# Fitting a minibinder to a molluscan BolA-like protein 3

The binder covers a surface made of helices, strands and connecting loops in the latter half of its target, BolA-like protein 3 from Mollusca. Every structure and outcome here is computed, so all effects on binding are predictions rather than measurements.

Target sequence: MTEGEQKIFQVLKKKFPKHTEIQVADISGGCGAMFEVSIEAEEFRGLKTVKQHMLVNQALKEEIAQMHGMRINTKVPS

Starting binder, 72 residues: MKKKKRRKFTINENNGKFELIDENGKKYTADSPDELNDVIERIIKKGKPTFEVDKGGKQYVTFDEEEEEEEQ

The two are predicted to dock like this:
Amino acid sequence: MTEGEQKIFQVLKKKFPKHTEIQVADISGGCGAMFEVSIEAEEFRGLKTVKQHMLVNQALKEEIAQMHGMRINTKVPS
Amino acid sequence: MKKKKRRKFTINENNGKFELIDENGKKYTADSPDELNDVIERIIKKGKPTFEVDKGGKQYVTFDEEEEEEEQ
Repeated sequence: MTEGEQKIFQVLKKKFPKHTEIQVADISGGCGAMFEVSIEAEEFRGLKTVKQHMLVNQALKEEIAQMHGMRINTKVPS
Repeated sequence: MKKKKRRKFTINENNGKFELIDENGKKYTADSPDELNDVIERIIKKGKPTFEVDKGGKQYVTFDEEEEEEEQ
């Protein structure tokens, strides 16, 4: 796991302590320019998908500013 | 081979209000995040949207849309 992937993972783990799944992948071939995040967390329950995205976006605001872009997928635990 | 279209819409936010702009420049408005979600759901019909954000804070929603042609 790259340094960028680990950093994002640790921020999400801290911000979403009720997560059930977090996956972070560098999708720029390891260059740290573009990441894809998939997160499943109880904190998303009762929120529509746009609000779920906004929570993740806010949690990673500083990290996103240091990269080209990020894809964000959210899910409510079943 | 299955026919799929990958669509990408731009999300603009101003003073808590939103615009969703399709690939042809058509604009949809929303007055809240919940309303924006409802607009997106009506457009995508099926599947799960992916959200993207770039370093400038510009936001996008992408999804795959199947052609409505029926297969035999």

The binder meets this surface mainly through its first helix, its fourth strand and the loops flanking that strand. Each variant is made from and compared with the baseline, the best design so far. Mutations are always in the binder, and the target's residues are identified as such.

## 1. Asp54Glu + Lys55Tyr + Gln59Asp

Asp54 grazes target Ile64, His68 and Gly69. Loop residue Lys55 rests on target Ala65 and Met67 and bonds backbone to backbone with His68, while Gln59 hydrogen-bonds to target His53. What happens when all three change?

Result: The variant is far inferior by the score. Glu54 stays peripheral, Tyr55 keeps the backbone bond but packs against target Met67 and His68, and Asp59 bonds to target Asn57 instead. A rigid ring may suit this loop less than flexible lysine.

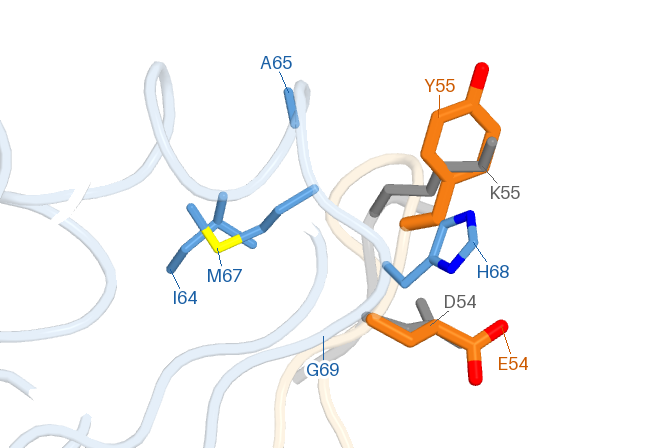
Lys55Tyr and Asp54Glu near target Ala65, Met67 and His68, with old side chains gray, new ones orange and target residues blue. These views use one predicted model apiece and draw its polar contacts as dashes; some don't hold up in repeat predictions, and the text doesn't count them.

## 2. Thr50Val + Lys55Ile + Gln59Val

Thr50, on the fourth strand, lies against target Arg71 and hydrogen-bonds to Asn73. Can branched hydrocarbons replace it, Lys55 and Gln59?

Result: By the score, this variant is inferior. Val50 packs against both target residues but has no hydroxyl to bond with. Ile55 holds only target His68, and Val59 hardly reaches target His53. Lost polarity and reach are plausible causes.

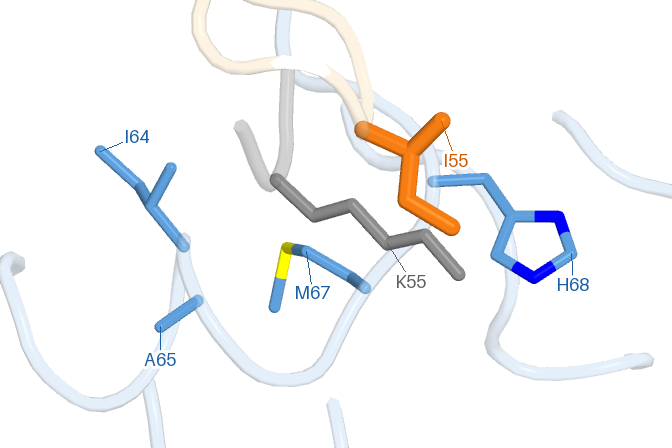
Lys55Ile beside target Ala65, Met67 and His68.

## 3. Leu36Phe + Asp38Arg

In the helix, Leu36 touches target Val50 and Asp38 forms a salt bridge with target Lys48. How do a ring and a reversed charge fare?

Result: They prove far inferior by the score. Phe36 still meets target Val50, but Arg38 finds no lasting partner. Putting a positive charge where an acid paired with lysine is the likelier problem.

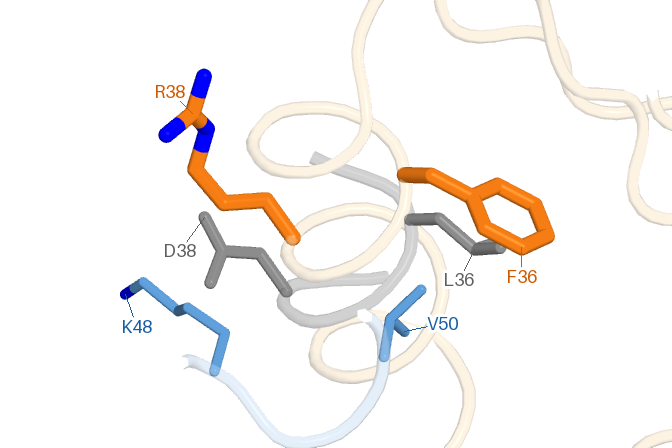
Leu36Phe and Asp38Arg with target Lys48 and Val50.

## 4. Leu36Met + Thr50Tyr

What if longer side chains take over Leu36's contact with target Val50 and Thr50's with target Arg71 and Asn73?

Result: The score rates the variant inferior. Met36 only brushes its partner, and Tyr50 keeps target Arg71 but loses the bond to Asn73. Tyrosine's hydroxyl probably sits too far out to substitute for threonine's.

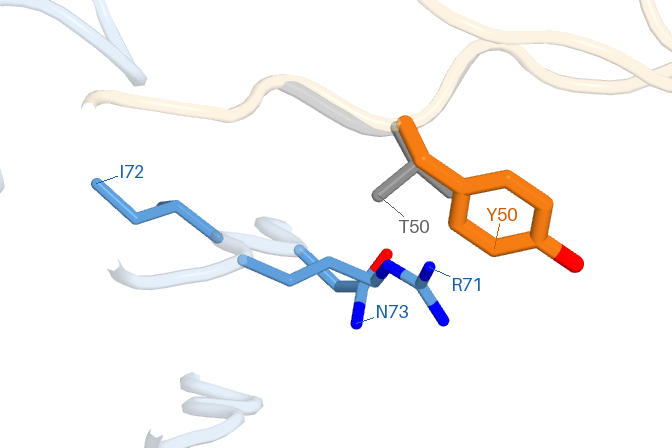
Thr50Tyr near target Arg71, Ile72 and Asn73.

## 5. Asn37Arg + Val53Ala + Asp54Asn

Helix residue Asn37 nestles against target Lys48 and Val50, hydrogen-bonding to the backbone of target Thr49 and Val50. Val53 touches target Ile64 and pairs with the Met70 backbone, while Asp54 is marginal. What follows from changing them together?

Result: This variant is far inferior by the score, and its position on the target cannot be reliably predicted. Losing asparagine's short, backbone-binding amide or valine's bulk could be responsible, but no contacts are available to check.

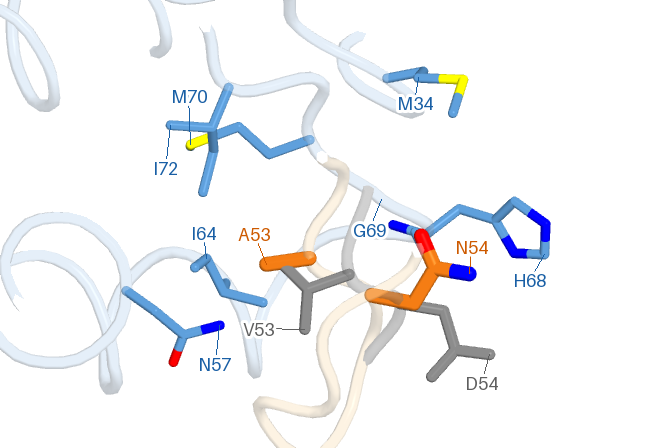
Val53Ala and Asp54Asn with target residues including Ile64, Gly69 and Met70.

## 6. Pro33Tyr + Phe51Arg

Pro33, in the helix, leans on target Lys51 and Met54. Phe51 lies against target Thr49, Val50 and His53 and pairs with the Ile72 backbone. Do tyrosine and arginine suit these spots?

Result: The pair is inferior by the score. Tyr33 retains only target Met54, and Arg51 keeps the backbone bond but packs against only target His53. A charged group may fit poorly in this partly nonpolar patch.

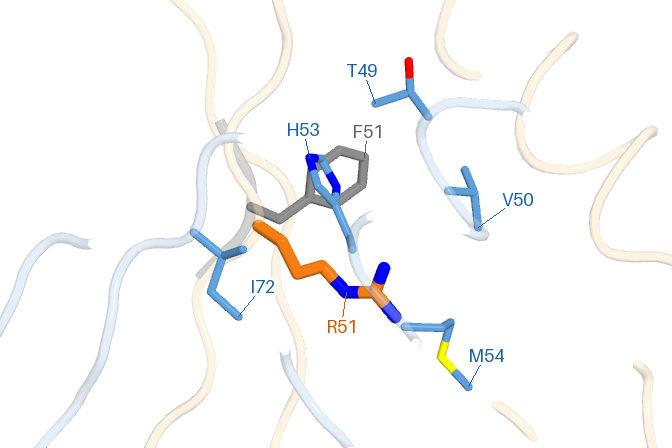
Phe51Arg among target Thr49, Val50, His53 and Ile72.

## 7. Phe51Ile + Glu52Arg

Next to Phe51 and its patch around target His53, Glu52 lies along target Arg71 and forms a salt bridge with it. How does the strand respond to isoleucine and arginine?

Result: The score places the variant far below the baseline, with no dependable binding arrangement. Repulsion between Arg52 and target Arg71 is a reasonable suspicion, though isoleucine may contribute.

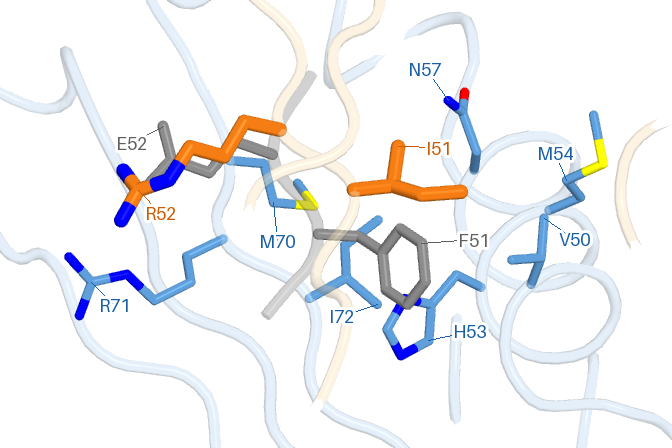
Phe51Ile and Glu52Arg near target His53, Arg71 and Ile72.

## 8. Glu52Met + Val53Met + Gln59Ser

Glu52, Val53 and Gln59 engage target Arg71, Ile64 and His53, respectively. What do two methionines and a serine do here?

Result: The outcome is far inferior by the score. Met53 keeps its contacts and adds target Asn57, but Met52 merely skims target Met34 and Met70, and Ser59 scarcely meets Asn57. The extra packing apparently cannot offset losses that include the salt bridge.

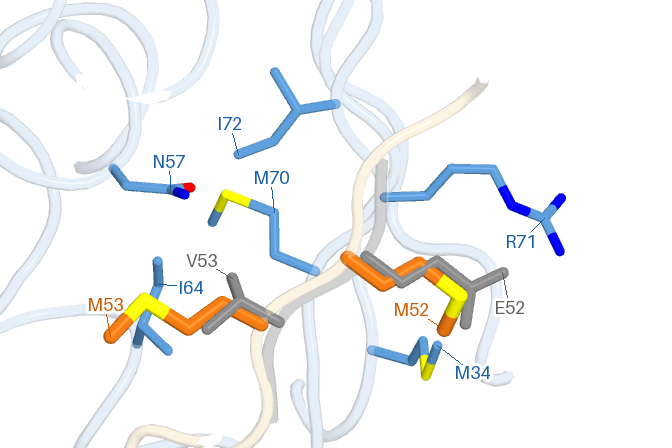
Val53Met and Glu52Met near target Asn57, Ile64, Met70 and Arg71.

## 9. Phe51Leu + Asp54Thr

Phe51 covers target Thr49, Val50 and His53, while Asp54 sits lightly by target Ile64, His68 and Gly69. What comes of leucine and threonine?

Result: The variant is superior by the score and becomes the baseline. Leu51 packs against target His53 and Ile72, preserving the backbone bond, and Thr54 remains marginal. Binder Lys48 and Pro49 now reach target Thr49, and that lysine also bonds to target Gln52. Leucine may let the strand settle better, although threonine could share the credit. Gln59's hydrogen bond disappears, suggesting it is dispensable.

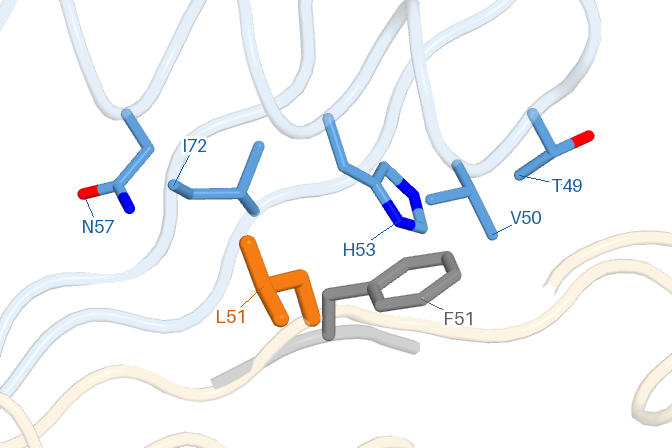
Phe51Leu beside target Val50, His53 and Ile72.

## 10. Asp34Ala + Asp38Ile + Glu52Arg

These three acids form salt bridges with target Lys51, Lys48 and Arg71, respectively. What is the effect of replacing them all?

Result: By the score, the variant is far inferior, and no trustworthy complex emerges. Removing three charge pairs from a positively charged surface is the likely reason.

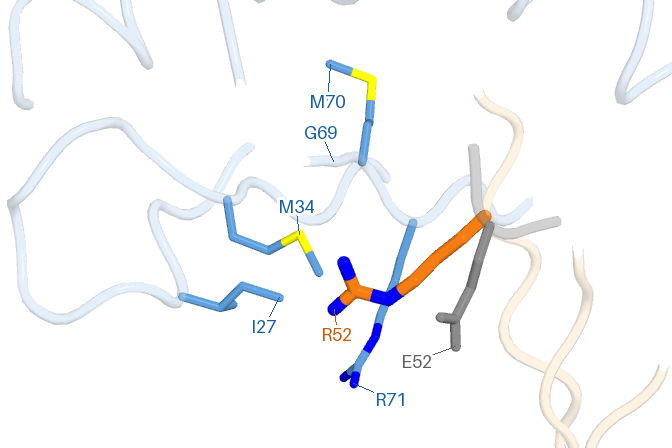
Glu52Arg near target Met70 and Arg71, with the variant overlaid on the baseline's pose.

## 11. Arg6Lys + Pro33His + Leu51Ile

Arg6, on the first strand, sits near the similarly charged target Arg71. Pro33 touches target Lys51 and Met54, and Leu51 touches target His53 and Ile72. How does this trio of swaps compare?

Result: It comes out far inferior by the score. Lys6 has no stable contact, His33 loses target Lys51, and Ile51 keeps its backbone bond but stops packing against target Ile72. Isoleucine branches closer to the backbone than leucine, which may spoil the fit.

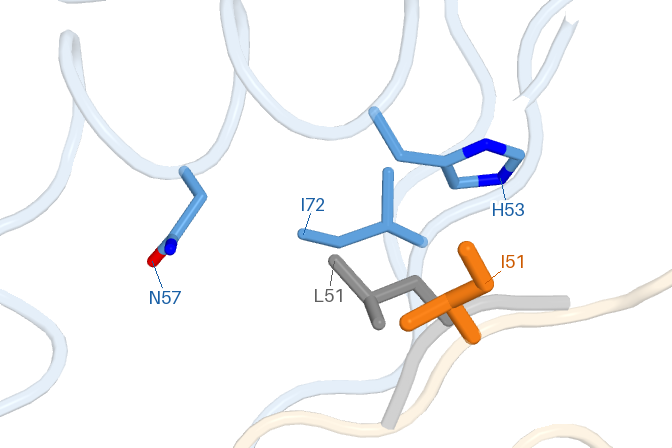
Leu51Ile with target His53, Asn57 and Ile72.

## 12. Thr50Asn + Leu51Arg

Thr50 now packs against target Arg71 and Asn73 and bonds to the latter, while Leu51 rests on target His53 and Ile72. Can more polar residues do these jobs?

Result: The score finds the variant far inferior. The hydrogen bonds to target Asn73 and Ile72 survive, but Asn50 loses its packing and Arg51 packs against only target His53. This stretch seems to need close nonpolar contact as well as hydrogen bonds.

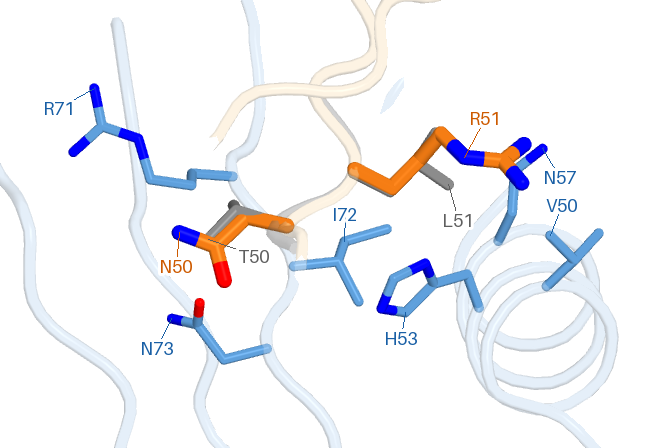
Leu51Arg and Thr50Asn near target His53, Arg71, Ile72 and Asn73.

## 13. Lys5Val + Gly47His + Gly56Asp

Lys5 lies on the first strand and the two glycines lie in loops, none in sustained contact with the target. Does changing them matter?

Result: This variant is superior by the score, and all three mutations carry forward. The new residues make no sustained contact either. Elsewhere, Val53 gains target Asn57 and Lys55 regains target Ala65, while binder Lys48 and Pro49 give up their gains from variant 9. Direct contacts leave the improvement unexplained, though stiffer loops or a more negative binder might help.

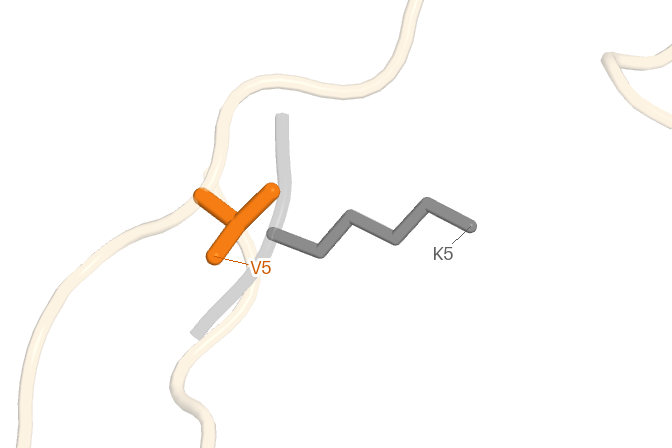
Lys5Val, with no target residue close enough to be drawn.

## 14. Arg7Val + Pro49Ile

Arg7, on the first strand, has no regular target partner, and loop residue Pro49 grazes target Thr49, His53 and Asn73. What do valine and isoleucine bring?

Result: The variant is inferior by the score. Val7 stays out of contact and Ile49 packs against target Thr49 and His53, but binder Lys48 loses its hydrogen bond to the target Thr74 backbone. Helix packing also thins. Proline may hold this loop in a useful shape.

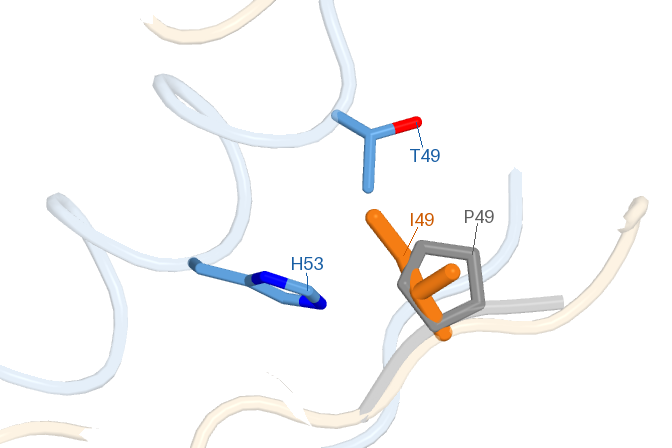
Pro49Ile beside target Thr49 and His53.

## 15. Asp38Asn + Glu52Asp

Asp38 pairs with target Lys48, and Glu52 both pairs with and lies along target Arg71. How do their close chemical relatives perform?

Result: They are far inferior by the score. Asn38 makes a hydrogen bond in place of the salt bridge, while Asp52 keeps its bridge but loses the packing. Asp34 also stops packing against target Lys48 and Lys51. Charge at 38, length at 52, or both probably matter.

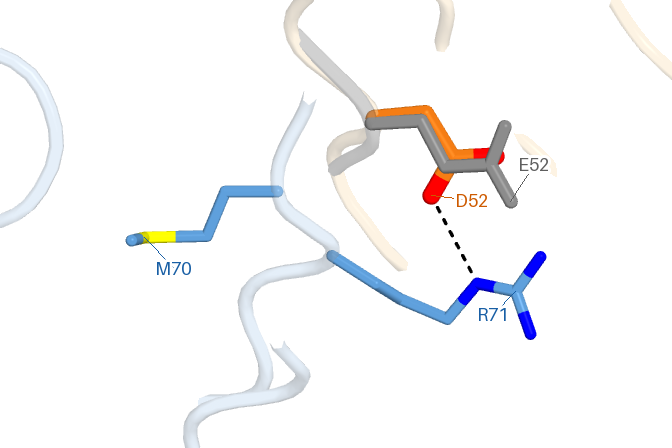
Glu52Asp near target Met70 and Arg71.

## 16. Pro49Ile + Gln59Leu + Thr62Val

Pro49 lightly touches target Thr49, His53 and Asn73. On the fifth strand, Gln59 now just brushes target Asn57, and Thr62 has no lasting contact. What if all three become branched hydrocarbons?

Result: By the score, the variant falls far short. Ile49 again packs against target Thr49 and His53, while Leu59 and Val62 have no partners. The bond to target Thr74 vanishes again, as does Leu51's packing against target Ile72, consistent with a disturbed loop.

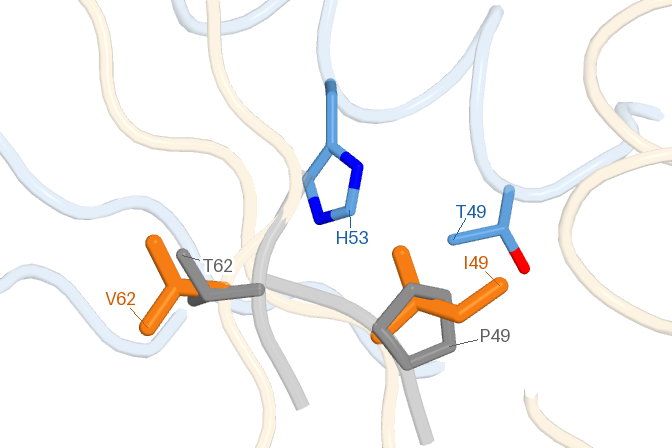
Pro49Ile and Thr62Val, with target Thr49 and His53.

## 17. Asp34Glu + Asp38Leu + Lys48Tyr

Asp34 and Asp38 form salt bridges with target Lys51 and Lys48, and the binder's own Lys48 bonds to the target Thr74 backbone. How do these replacements fare?

Result: The variant is far inferior by the score. Glu34 and Leu38 make no stable contact, and Tyr48 hardly meets target Thr74. Pro49 gains contacts, but the loss of both helix salt bridges and the lysine's bond probably outweighs them.

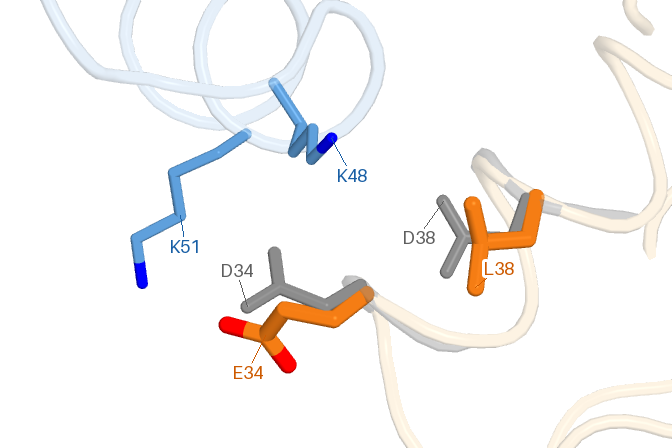
Asp34Glu and Asp38Leu with target Lys48 and Lys51.

## The final design

Variant 13 is the overall best, carrying Lys5Val + Gly47His + Phe51Leu + Asp54Thr + Gly56Asp. It is far superior to the start by the score, and its interface is predicted with confidence.

Final sequence: MKKKVRRKFTINENNGKFELIDENGKKYTADSPDELNDVIERIIKKHKPTLEVTKDGKQYVTFDEEEEEEEQ

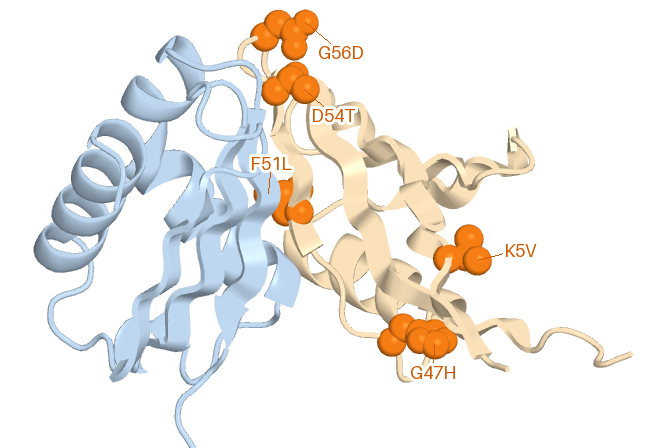
The whole final complex, with the target pale blue, the binder pale orange and side chains that differ from the start as orange spheres.

## What this target wants

Every variant changes several residues, so preferences at single positions are inferences.

The predictions favor a strand that pairs with the target backbone, through binder positions 51, 53 and 55 to target Ile72, Met70 and His68. Along it they favor a small hydroxyl-bearing threonine at 50, nonpolar leucine at 51, valine at 53 and a long, flexible lysine at 55. Just before it, Pro49 appears to help binder Lys48 reach target Thr74.

They also favor acids facing the target's positive charges: Asp34 for target Lys51, Asp38 for target Lys48 and the longer Glu52 for target Arg71. In the helix, compact Pro33 and Leu36 supply packing, and Asn37's amide binds the target backbone.

The predictions argue against neutralizing or reversing those acids, altering their length at 34 or 52, using arginine or isoleucine at 51, and putting bulky rings at 33, 50 or 55. Added contact alone is a poor guide, and positions outside the direct interface are worth exploring.